# Antibody substitutions against a putative phosphoheptose isomerase

The target is a putative bacterial phosphoheptose isomerase. An antibody Fv was modelled against its N-terminal helical region and neighbouring loops.

Target sequence: MEKVFKNFTELYLKNLVSSFEPKIIEKIEILANDLNLSWKNGANVFICGNGGSAGNAMHIANDFHYGVGCKRDPQSNDIKNKPGIKIIALPSNPSIITCLANDIGYENIYSHQLKVLGNLNDILIVLSGSGNSKNVINAIVEAHKIGIKTYSITAFDGGKCKEISKENIHFEINDMQIAEDTQLILFHMCMQWLSNTNNQEIE

Starting antibody: VH: QVQLVQSGAEVKKPGASVKVSCKASGYTFTTKFIQWVRQAPGQGLEWMGEIGSFLFPIEYTENFKDRVTMTRDTSTSTVYMELSSLRSEDTAVYYCARERITSDYYLGFDVWGQGTLVTVSS VL: DIQMTQSPSSLSASVGDRVTITCGASENIDKYLNWYQQKPGKAPKLLIYGASNLYDGVPSRFSGSGSGTDFTLTISSLQPEDFATYYCQNTLERPYTFGQGTKVEIK

In silico complex, binder last:
């Protein structure tokens, strides 16, 4: 491995690790607590983003739909498999996406789904590195009309999403790939934490 | 405004130790590496080592690793560099500097402390 | 360790002159090279990072070039405030070694 590649990978990892500041960890804990409350109350959690963040939304939805309720300790897996969180990835149905984009505009592909599915006390999570994509901004605006609590997960300068969401977890990162890494990492932290807490409650 | 403020000048005898402080303000301290560089009178800059986040090892130049200890106190946003078994050739100005990783993945020491003169004389 | 060798050790120049300082690395460091300016009694200031990128707030008369083992700092029109000592630095790998410095003096 060339010294140049080794140096590049070290700097990439330094940026990734250093973005998890103590104040960010505190905000992740707040989000984990809200997700736990939604789990107990049977509230919906909506998650959306564009491109790689849309893929992340679908990945995270699987983790919380099934994984969070699934036992990681071999001795208790057979008796501790419970239904997960009602998490809905808004990018997941391409028929809905293409219909809404074609008929009412790409900027409305997530906000309209909230109009149909959303209820008071639900949660919306927006994954947006730039924080400026119109369709996620419109989702936040619609969520507020309904009374849905909003989180934005942002990087760069945080954009409009940072300004208007009720809660914002902002990573000081000027790299789109690292921004998308932080999205997965923070939700994997939440998932493992909640899964372990659930196992302690059962036992 | 980002600043690094160092402790004042010190005069030490050979065999003693010195502990130089570097207090950060104007940025999030816990996520950035602090570099230590010294400069003997009339000479160039010599990199001594670095201290960063808890996930990365503290790195020292081979010449110093048996005599230098770097620590941090997150509650006061302060980094310390302690050099033991002082010799006359350790007489120098000691600088702390903040590293910055740019968006195109280059490393620079963009903010420097004012320097701390350590004089070692018998 | 990567050794950095600057040339010349010192130079004399007049205001308005074009000044060129070179830095040689003992092995290929790609573009992982910085330039610093230091005035007497002051801490160094970052001028150039990544061989050729101008740091924020540095006057455009400063430029850097080179890659691999041979690097150049150029001051296109020397100003009175540019009389200082200049250092190159390896940032490819630890230790992040500096060149011995080049003192730029008024003629």

Every structure and outcome here was computed, with nothing measured in a laboratory. Each variant was built on and compared with the template, the best design up to that point. Numbering is sequential along each chain.

## 1. Heavy-chain T31I and I101P

Heavy-chain Thr31 touched target Ser18 and Glu21, while Ile101, in CDR-H3, lay against target Leu11, Lys14 and Asn15. Predicted affinity was far lower, and the template stayed. Neither new residue kept a steady contact. Proline may have reshaped the loop as well as removing isoleucine's bulk.

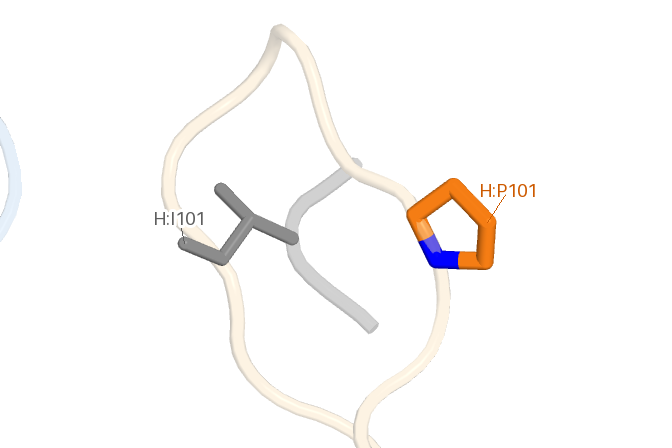
Heavy-chain I101P, with the old side chain gray and the new orange; target residues, blue in close-ups, are too distant to appear. These views use one predicted model apiece and draw its polar contacts as dashes; some don't hold up in repeat predictions, and the text doesn't count them.

## 2. Heavy-chain L107Y and light-chain Y32F

Heavy-chain Leu107 grazed target Leu11, and light-chain Tyr32 rested on target Val4. This pair came out behind in the prediction and was dropped. Heavy-chain Tyr107 met Leu11 and hydrogen-bonded to target Lys14, while light-chain Phe32 touched Val4 and target Asn7. These added contacts leave the loss unexplained.

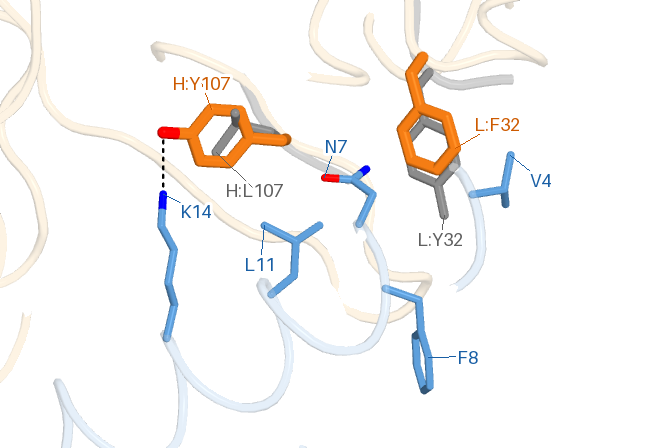
Light-chain Y32F and heavy-chain L107Y with target Val4, Asn7, Phe8, Leu11 and Lys14.

## 3. Light-chain D30K and E93Y

Light-chain Asp30 touched target Val4, and Glu93 formed a salt bridge with target Lys3. The result was a large predicted loss, leaving the template unchanged. The complex could not be modelled reliably. Removing two acids and adding a lysine near Lys3 plausibly spoiled the charge match.

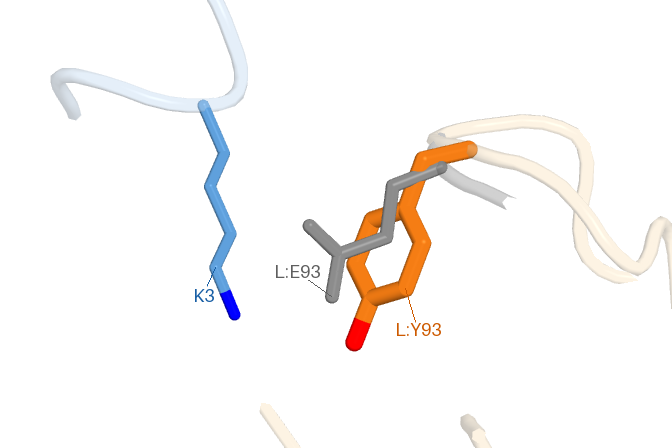
Light-chain E93Y beside target Lys3.

## 4. Heavy-chain F56L and D104G

Heavy-chain Phe56, in CDR-H2, covered target Leu13, Lys14 and Val17; Asp104 had no steady partner. Predicted affinity was essentially unchanged, so the template stood. Leu56 retained Lys14 and Val17, and heavy-chain Ser53 and Phe54 picked up target Ser18 and Pro22, respectively. A smaller hydrophobic residue seemed sufficient.

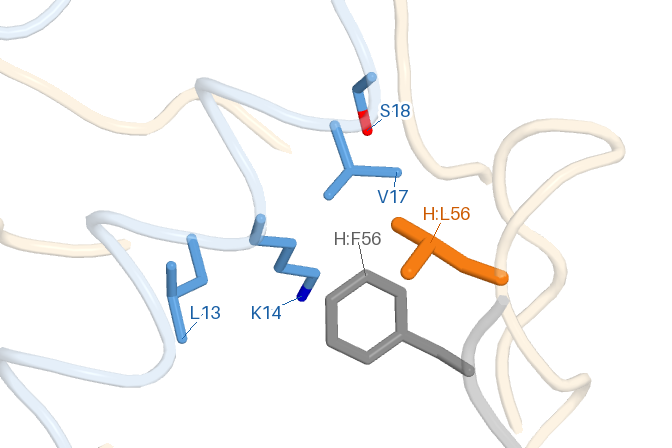
Heavy-chain F56L with target Leu13, Lys14, Val17 and Ser18.

## 5. Heavy-chain T31V, E50G, S103P and G108L

Heavy-chain Thr31 touched target Ser18 and Glu21, Glu50 brushed target Lys14, Ser103 brushed target Asn174, and Gly108 had no steady contact. The variant came out ahead in the prediction and became the template.

Of the new residues, only Pro103 reached the target, still faintly. However, heavy-chain Lys32 and Phe33 gained Ser18, and Lys32 hydrogen-bonded to the backbone of target Glu172. Those contacts also appeared in variant 1, so they cannot alone explain the gain. Altered loop shape may have contributed.

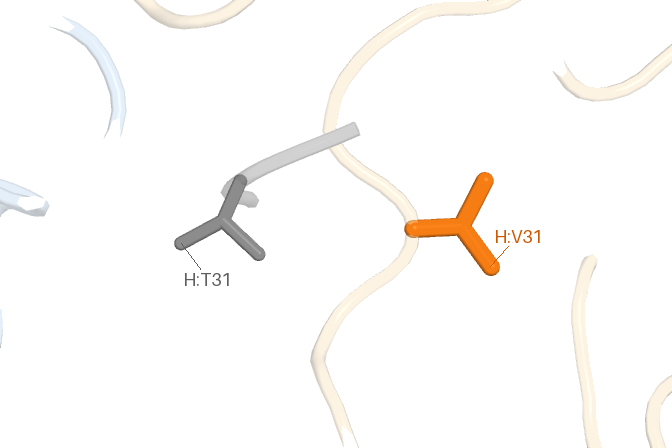
Heavy-chain T31V, with no target residue near enough to draw.

## 6. Heavy-chain L55T and light-chain E27D

Heavy-chain Leu55 sat against target Val17, and light-chain Glu27 paired with target Lys3. The substitutions were expected to reduce affinity and were not kept. Asp27 preserved the salt bridge, but Thr55 only skimmed Val17, and its CDR-H2 neighbours lost target Ser18 and Glu21. The smaller, more polar threonine probably suited Val17 poorly.

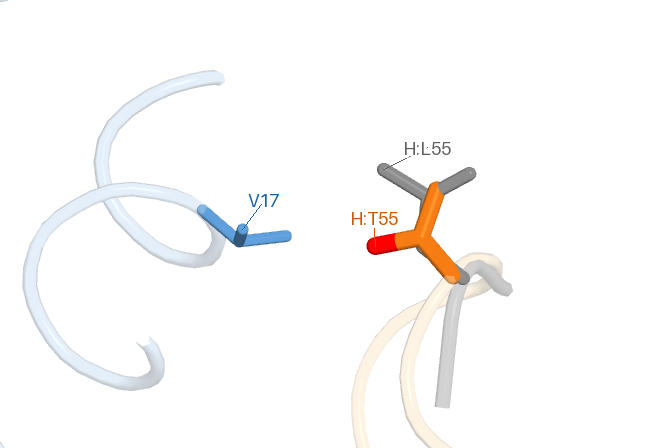
Heavy-chain L55T near target Val17.

## 7. Heavy-chain V31T and F56L

Heavy-chain Val31 lacked a steady partner, while Phe56 now touched target Lys14, Val17 and Ser18. A predicted gain made this the new template.

Leu56 kept Lys14 and Val17, and the restored Thr31 met target Glu21 and Glu172. Heavy-chain Thr28 hydrogen-bonded to Glu172 and Thr30 to Glu21, although Lys32 and Phe33 gave up the contacts gained in variant 5. Since F56L was part of a neutral pair earlier, a better fit of CDR-H1 against these acids is a plausible cause.

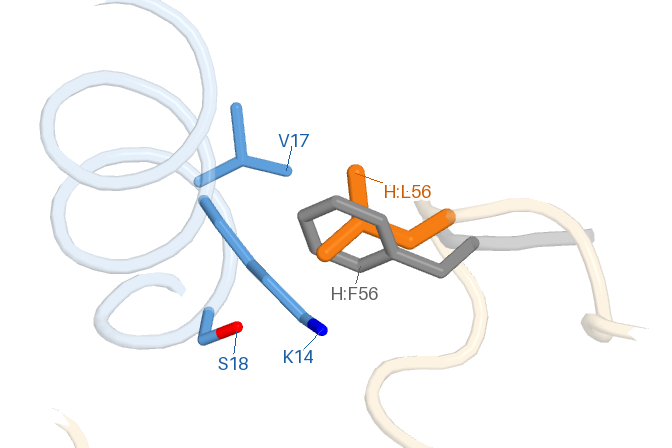
Heavy-chain F56L with target Lys14, Val17 and Ser18.

## 8. Heavy-chain I101L and light-chain E93V

Heavy-chain Ile101 contacted target Leu11, Lys14 and Asn15, and light-chain Glu93 bridged to target Lys3. The variant fell far behind in the prediction and was discarded. Leu101 missed Lys14, heavy-chain Leu107 lost Leu11, and Val93 made no steady contact. Both the altered branching and the missing charge could have mattered.

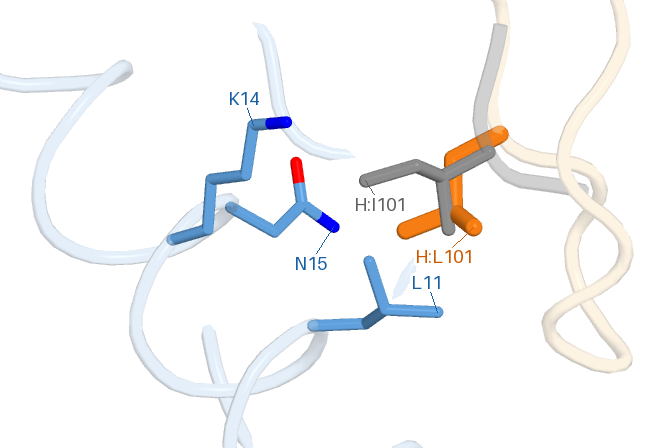
Heavy-chain I101L with target Leu11, Lys14 and Asn15.

## 9. Heavy-chain F33H and F54P

Heavy-chain Phe33 leaned on target Lys14, and Phe54 on target Pro22 and Ile25. The prediction came out about level, and the template was retained. His33 still touched Lys14, whereas Pro54 lost both partners and heavy-chain Thr30 released target Glu21. Those contacts at the edge of the site appeared dispensable.

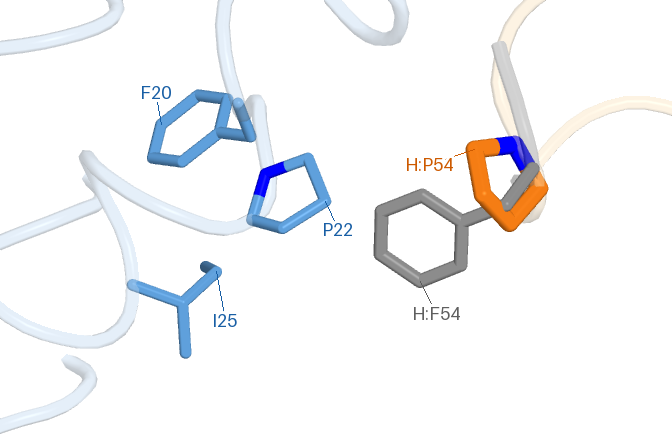
Heavy-chain F54P with target Phe20, Pro22 and Ile25.

## 10. Heavy-chain E59A and Y105I, light-chain D30I and E93G

Heavy-chain Glu59 paired with target Lys14, while Tyr105 nestled against target Phe8, Leu11 and Tyr12 and hydrogen-bonded to target Asp175. Light-chain Asp30 and Glu93 met target Val4 and Lys3, respectively. Predicted affinity dropped sharply, so nothing was carried forward. No dependable binding geometry emerged. Losing three acids and an aromatic ring together probably removed too many anchors.

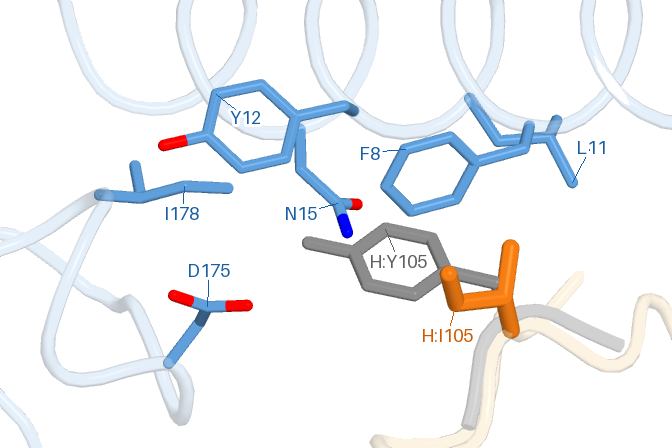
Heavy-chain Y105I laid onto the template's pose, near target Phe8, Leu11, Tyr12 and Asp175.

## 11. Heavy-chain T30E, F33Y and S53E, light-chain E27D

Heavy-chain Thr30 hydrogen-bonded to target Glu21, Phe33 touched target Lys14, and Ser53 touched target Ser18. Light-chain Glu27 paired with target Lys3. The template stayed, as predicted affinity was lower. Tyr33 and Asp27 kept their partners, but neither new glutamate held a contact, and heavy-chain Thr28 lost target Glu172. This acidic patch may have repelled the added negative charges.

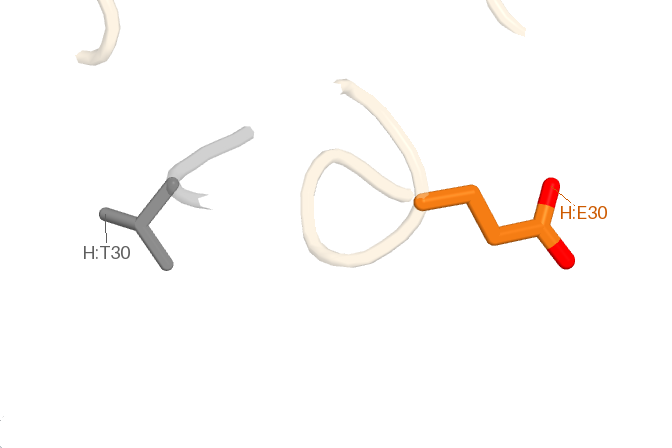
Heavy-chain T30E, with no target residue within drawing range.

## 12. Heavy-chain T30D and Y105L

Heavy-chain Thr30 bonded to target Glu21, and Tyr105 joined target Phe8, Leu11, Tyr12 and Asp175. Expected to reduce affinity greatly, this pair was set aside. Leu105 kept the hydrophobic contacts but could not hydrogen-bond to Asp175. Asp30 sat near the like-charged target Glu172, which heavy-chain Thr28 and Thr31 no longer touched. Either change could have been costly.

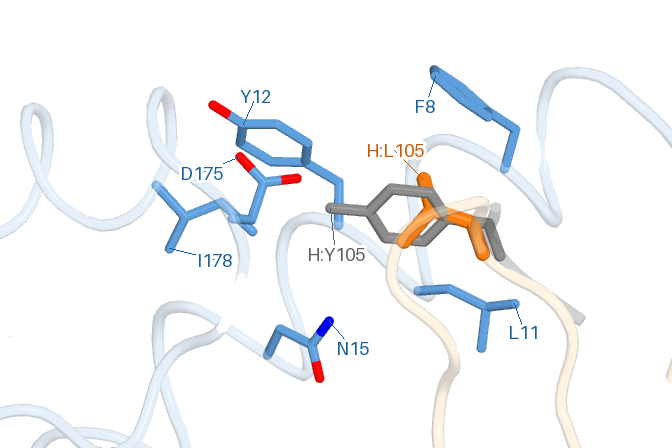
Heavy-chain Y105L with target Phe8, Leu11, Tyr12 and Asp175.

## 13. Heavy-chain T28S and T30V

Heavy-chain Thr28 and Thr30 hydrogen-bonded to target Glu172 and Glu21, respectively. Predicted affinity hardly moved, and the template remained. Ser28 had no steady contact and Val30 only brushed Glu21. Both bonds seemed expendable, suggesting that variants 11 and 12 suffered from added charge or their other substitutions.

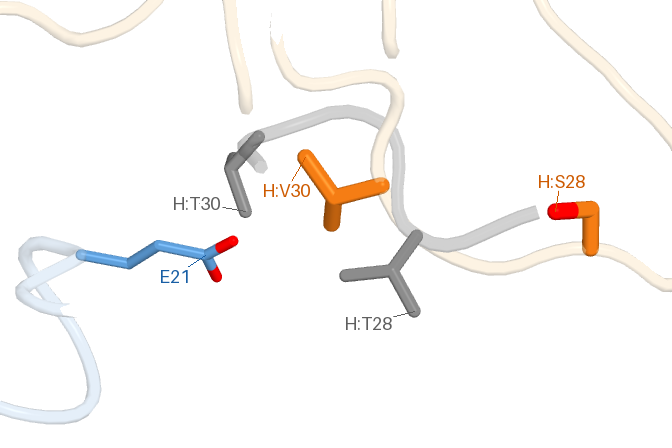
Heavy-chain T28S and T30V near target Glu21.

## 14. Heavy-chain T31V, L56P and Y105F, light-chain E27V

Heavy-chain Thr31 touched target Glu21 and Glu172, Leu56 touched target Lys14 and Val17, and Tyr105 linked the target's Phe8 patch to Asp175. Light-chain Glu27 bridged to target Lys3. A large predicted loss ruled the variant out, and its placement on the target was uncertain. Phenylalanine lacks tyrosine's hydroxyl, valine cannot form a salt bridge, and proline constrains the backbone, so several causes were possible.

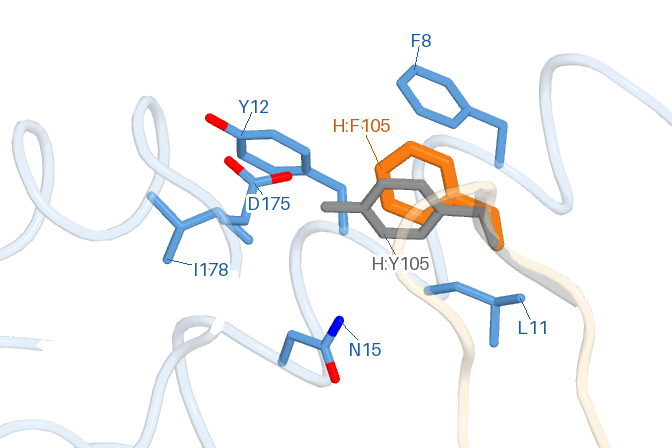
Heavy-chain Y105F laid onto the template's pose, near target Phe8, Leu11, Tyr12 and Asp175.

## 15. Heavy-chain F33A and light-chain R94K

Heavy-chain Phe33 rested on target Lys14, while light-chain Arg94 only grazed target Glu10. This variant came out far behind in the prediction and was not adopted. Neither replacement held a contact, and heavy-chain Thr28, Thr30 and Phe54 also lost packing. Histidine and tyrosine had both preserved the Lys14 contact, so the missing ring is a likely contributor.

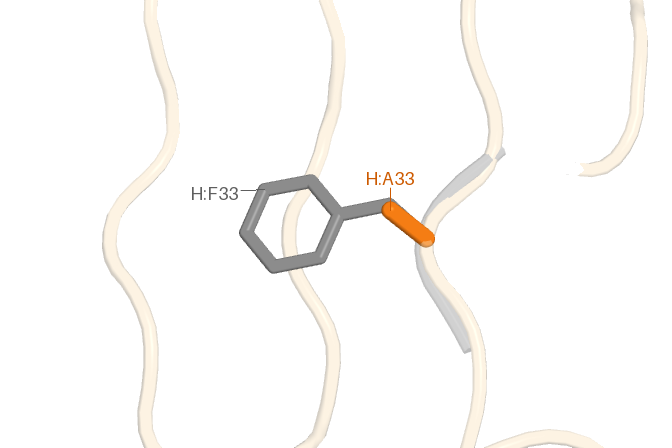
Heavy-chain F33A, with no target residue close enough to show.

## 16. Heavy-chain T28V and F54W

Heavy-chain Thr28 bonded to target Glu172, and Phe54 lay on target Pro22 and Ile25. With no clear predicted change, the template was kept. Val28 touched Glu172 without a hydrogen bond, while Trp54 kept both partners and bonded to the backbone of target Phe20. As in variant 9, position 54 appeared tolerant.

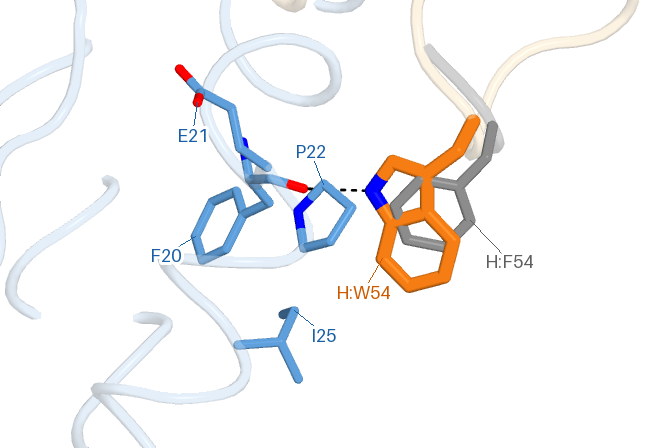
Heavy-chain F54W with target Phe20, Glu21, Pro22 and Ile25.

## 17. Heavy-chain T28R and light-chain Y32R

Heavy-chain Thr28 hydrogen-bonded to target Glu172, and light-chain Tyr32 touched target Val4. These substitutions were expected to enhance affinity and were adopted.

Heavy-chain Arg28 formed salt bridges with target Glu21 and Glu172 and hydrogen-bonded to target His170, despite the nearby positive charge of target Lys162. Heavy-chain Lys32 also paired with Glu172. Light-chain Arg32 and the backbone of Leu92 both bonded to target Asn7. Better charge matching and new hydrogen bonds probably helped, though neither arginine was tested alone.

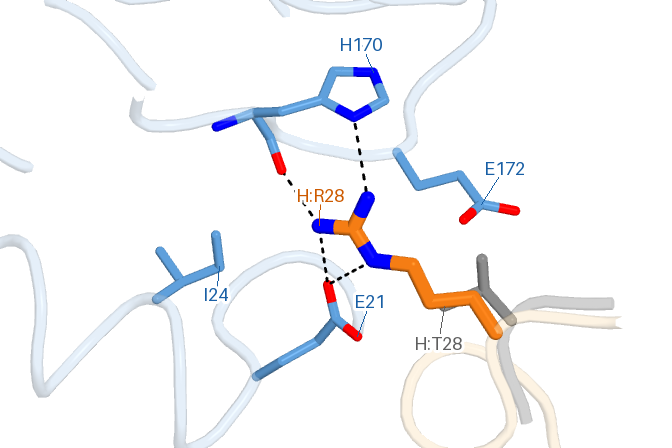
Heavy-chain T28R with target Glu21, Ile24, His170 and Glu172.

## What the predictions favor

Variant 17 was the best design, far ahead of the start in predicted affinity and with a confidently modelled interface. It carried heavy-chain T28R, E50G, F56L, S103P and G108L, plus light-chain Y32R.

Final antibody: VH: QVQLVQSGAEVKKPGASVKVSCKASGYRFTTKFIQWVRQAPGQGLEWMGGIGSFLLPIEYTENFKDRVTMTRDTSTSTVYMELSSLRSEDTAVYYCARERITPDYYLLFDVWGQGTLVTVSS VL: DIQMTQSPSSLSASVGDRVTITCGASENIDKRLNWYQQKPGKAPKLLIYGASNLYDGVPSRFSGSGSGTDFTLTISSLQPEDFATYYCQNTLERPYTFGQGTKVEIK

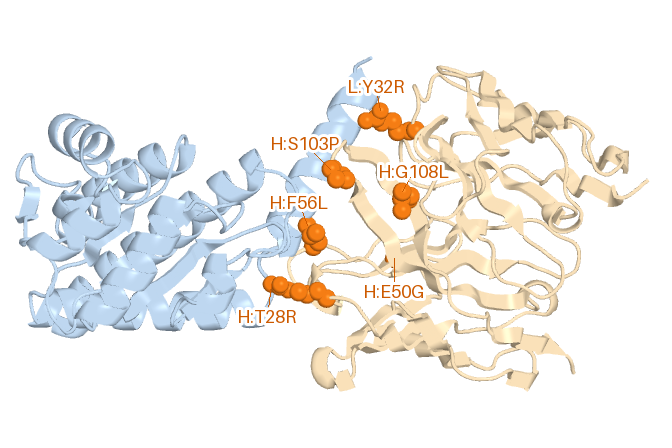
The final complex, with the target pale blue, the antibody pale orange and side chains that differ from the start as orange spheres.

Because substitutions always came in groups, these preferences are inferences. At the centre, the predictions favored heavy-chain Ile101 against target Leu11, Lys14 and Asn15, and heavy-chain Tyr105, whose ring met target Phe8, Leu11 and Tyr12 while its hydroxyl reached Asp175. They also favored a ring at heavy-chain 33 against Lys14 and hydrophobic residues at heavy-chain 55 and 56 over target Val17. Heavy-chain 54 was more forgiving.

Charge preferences followed the target's surface. Target Lys3 suited light-chain Glu27 and Glu93, and Lys14 suited heavy-chain Glu59 and Glu99. Target Glu21 and Glu172 suited heavy-chain Arg28 and Lys32, while target Asn7 accepted a hydrogen bond from light-chain Arg32. The predictions argued against adding acids at heavy-chain 30 or 53, removing light-chain Glu93, shrinking heavy-chain Phe33 or Leu55 to small side chains, and replacing heavy-chain Ile101 or Tyr105.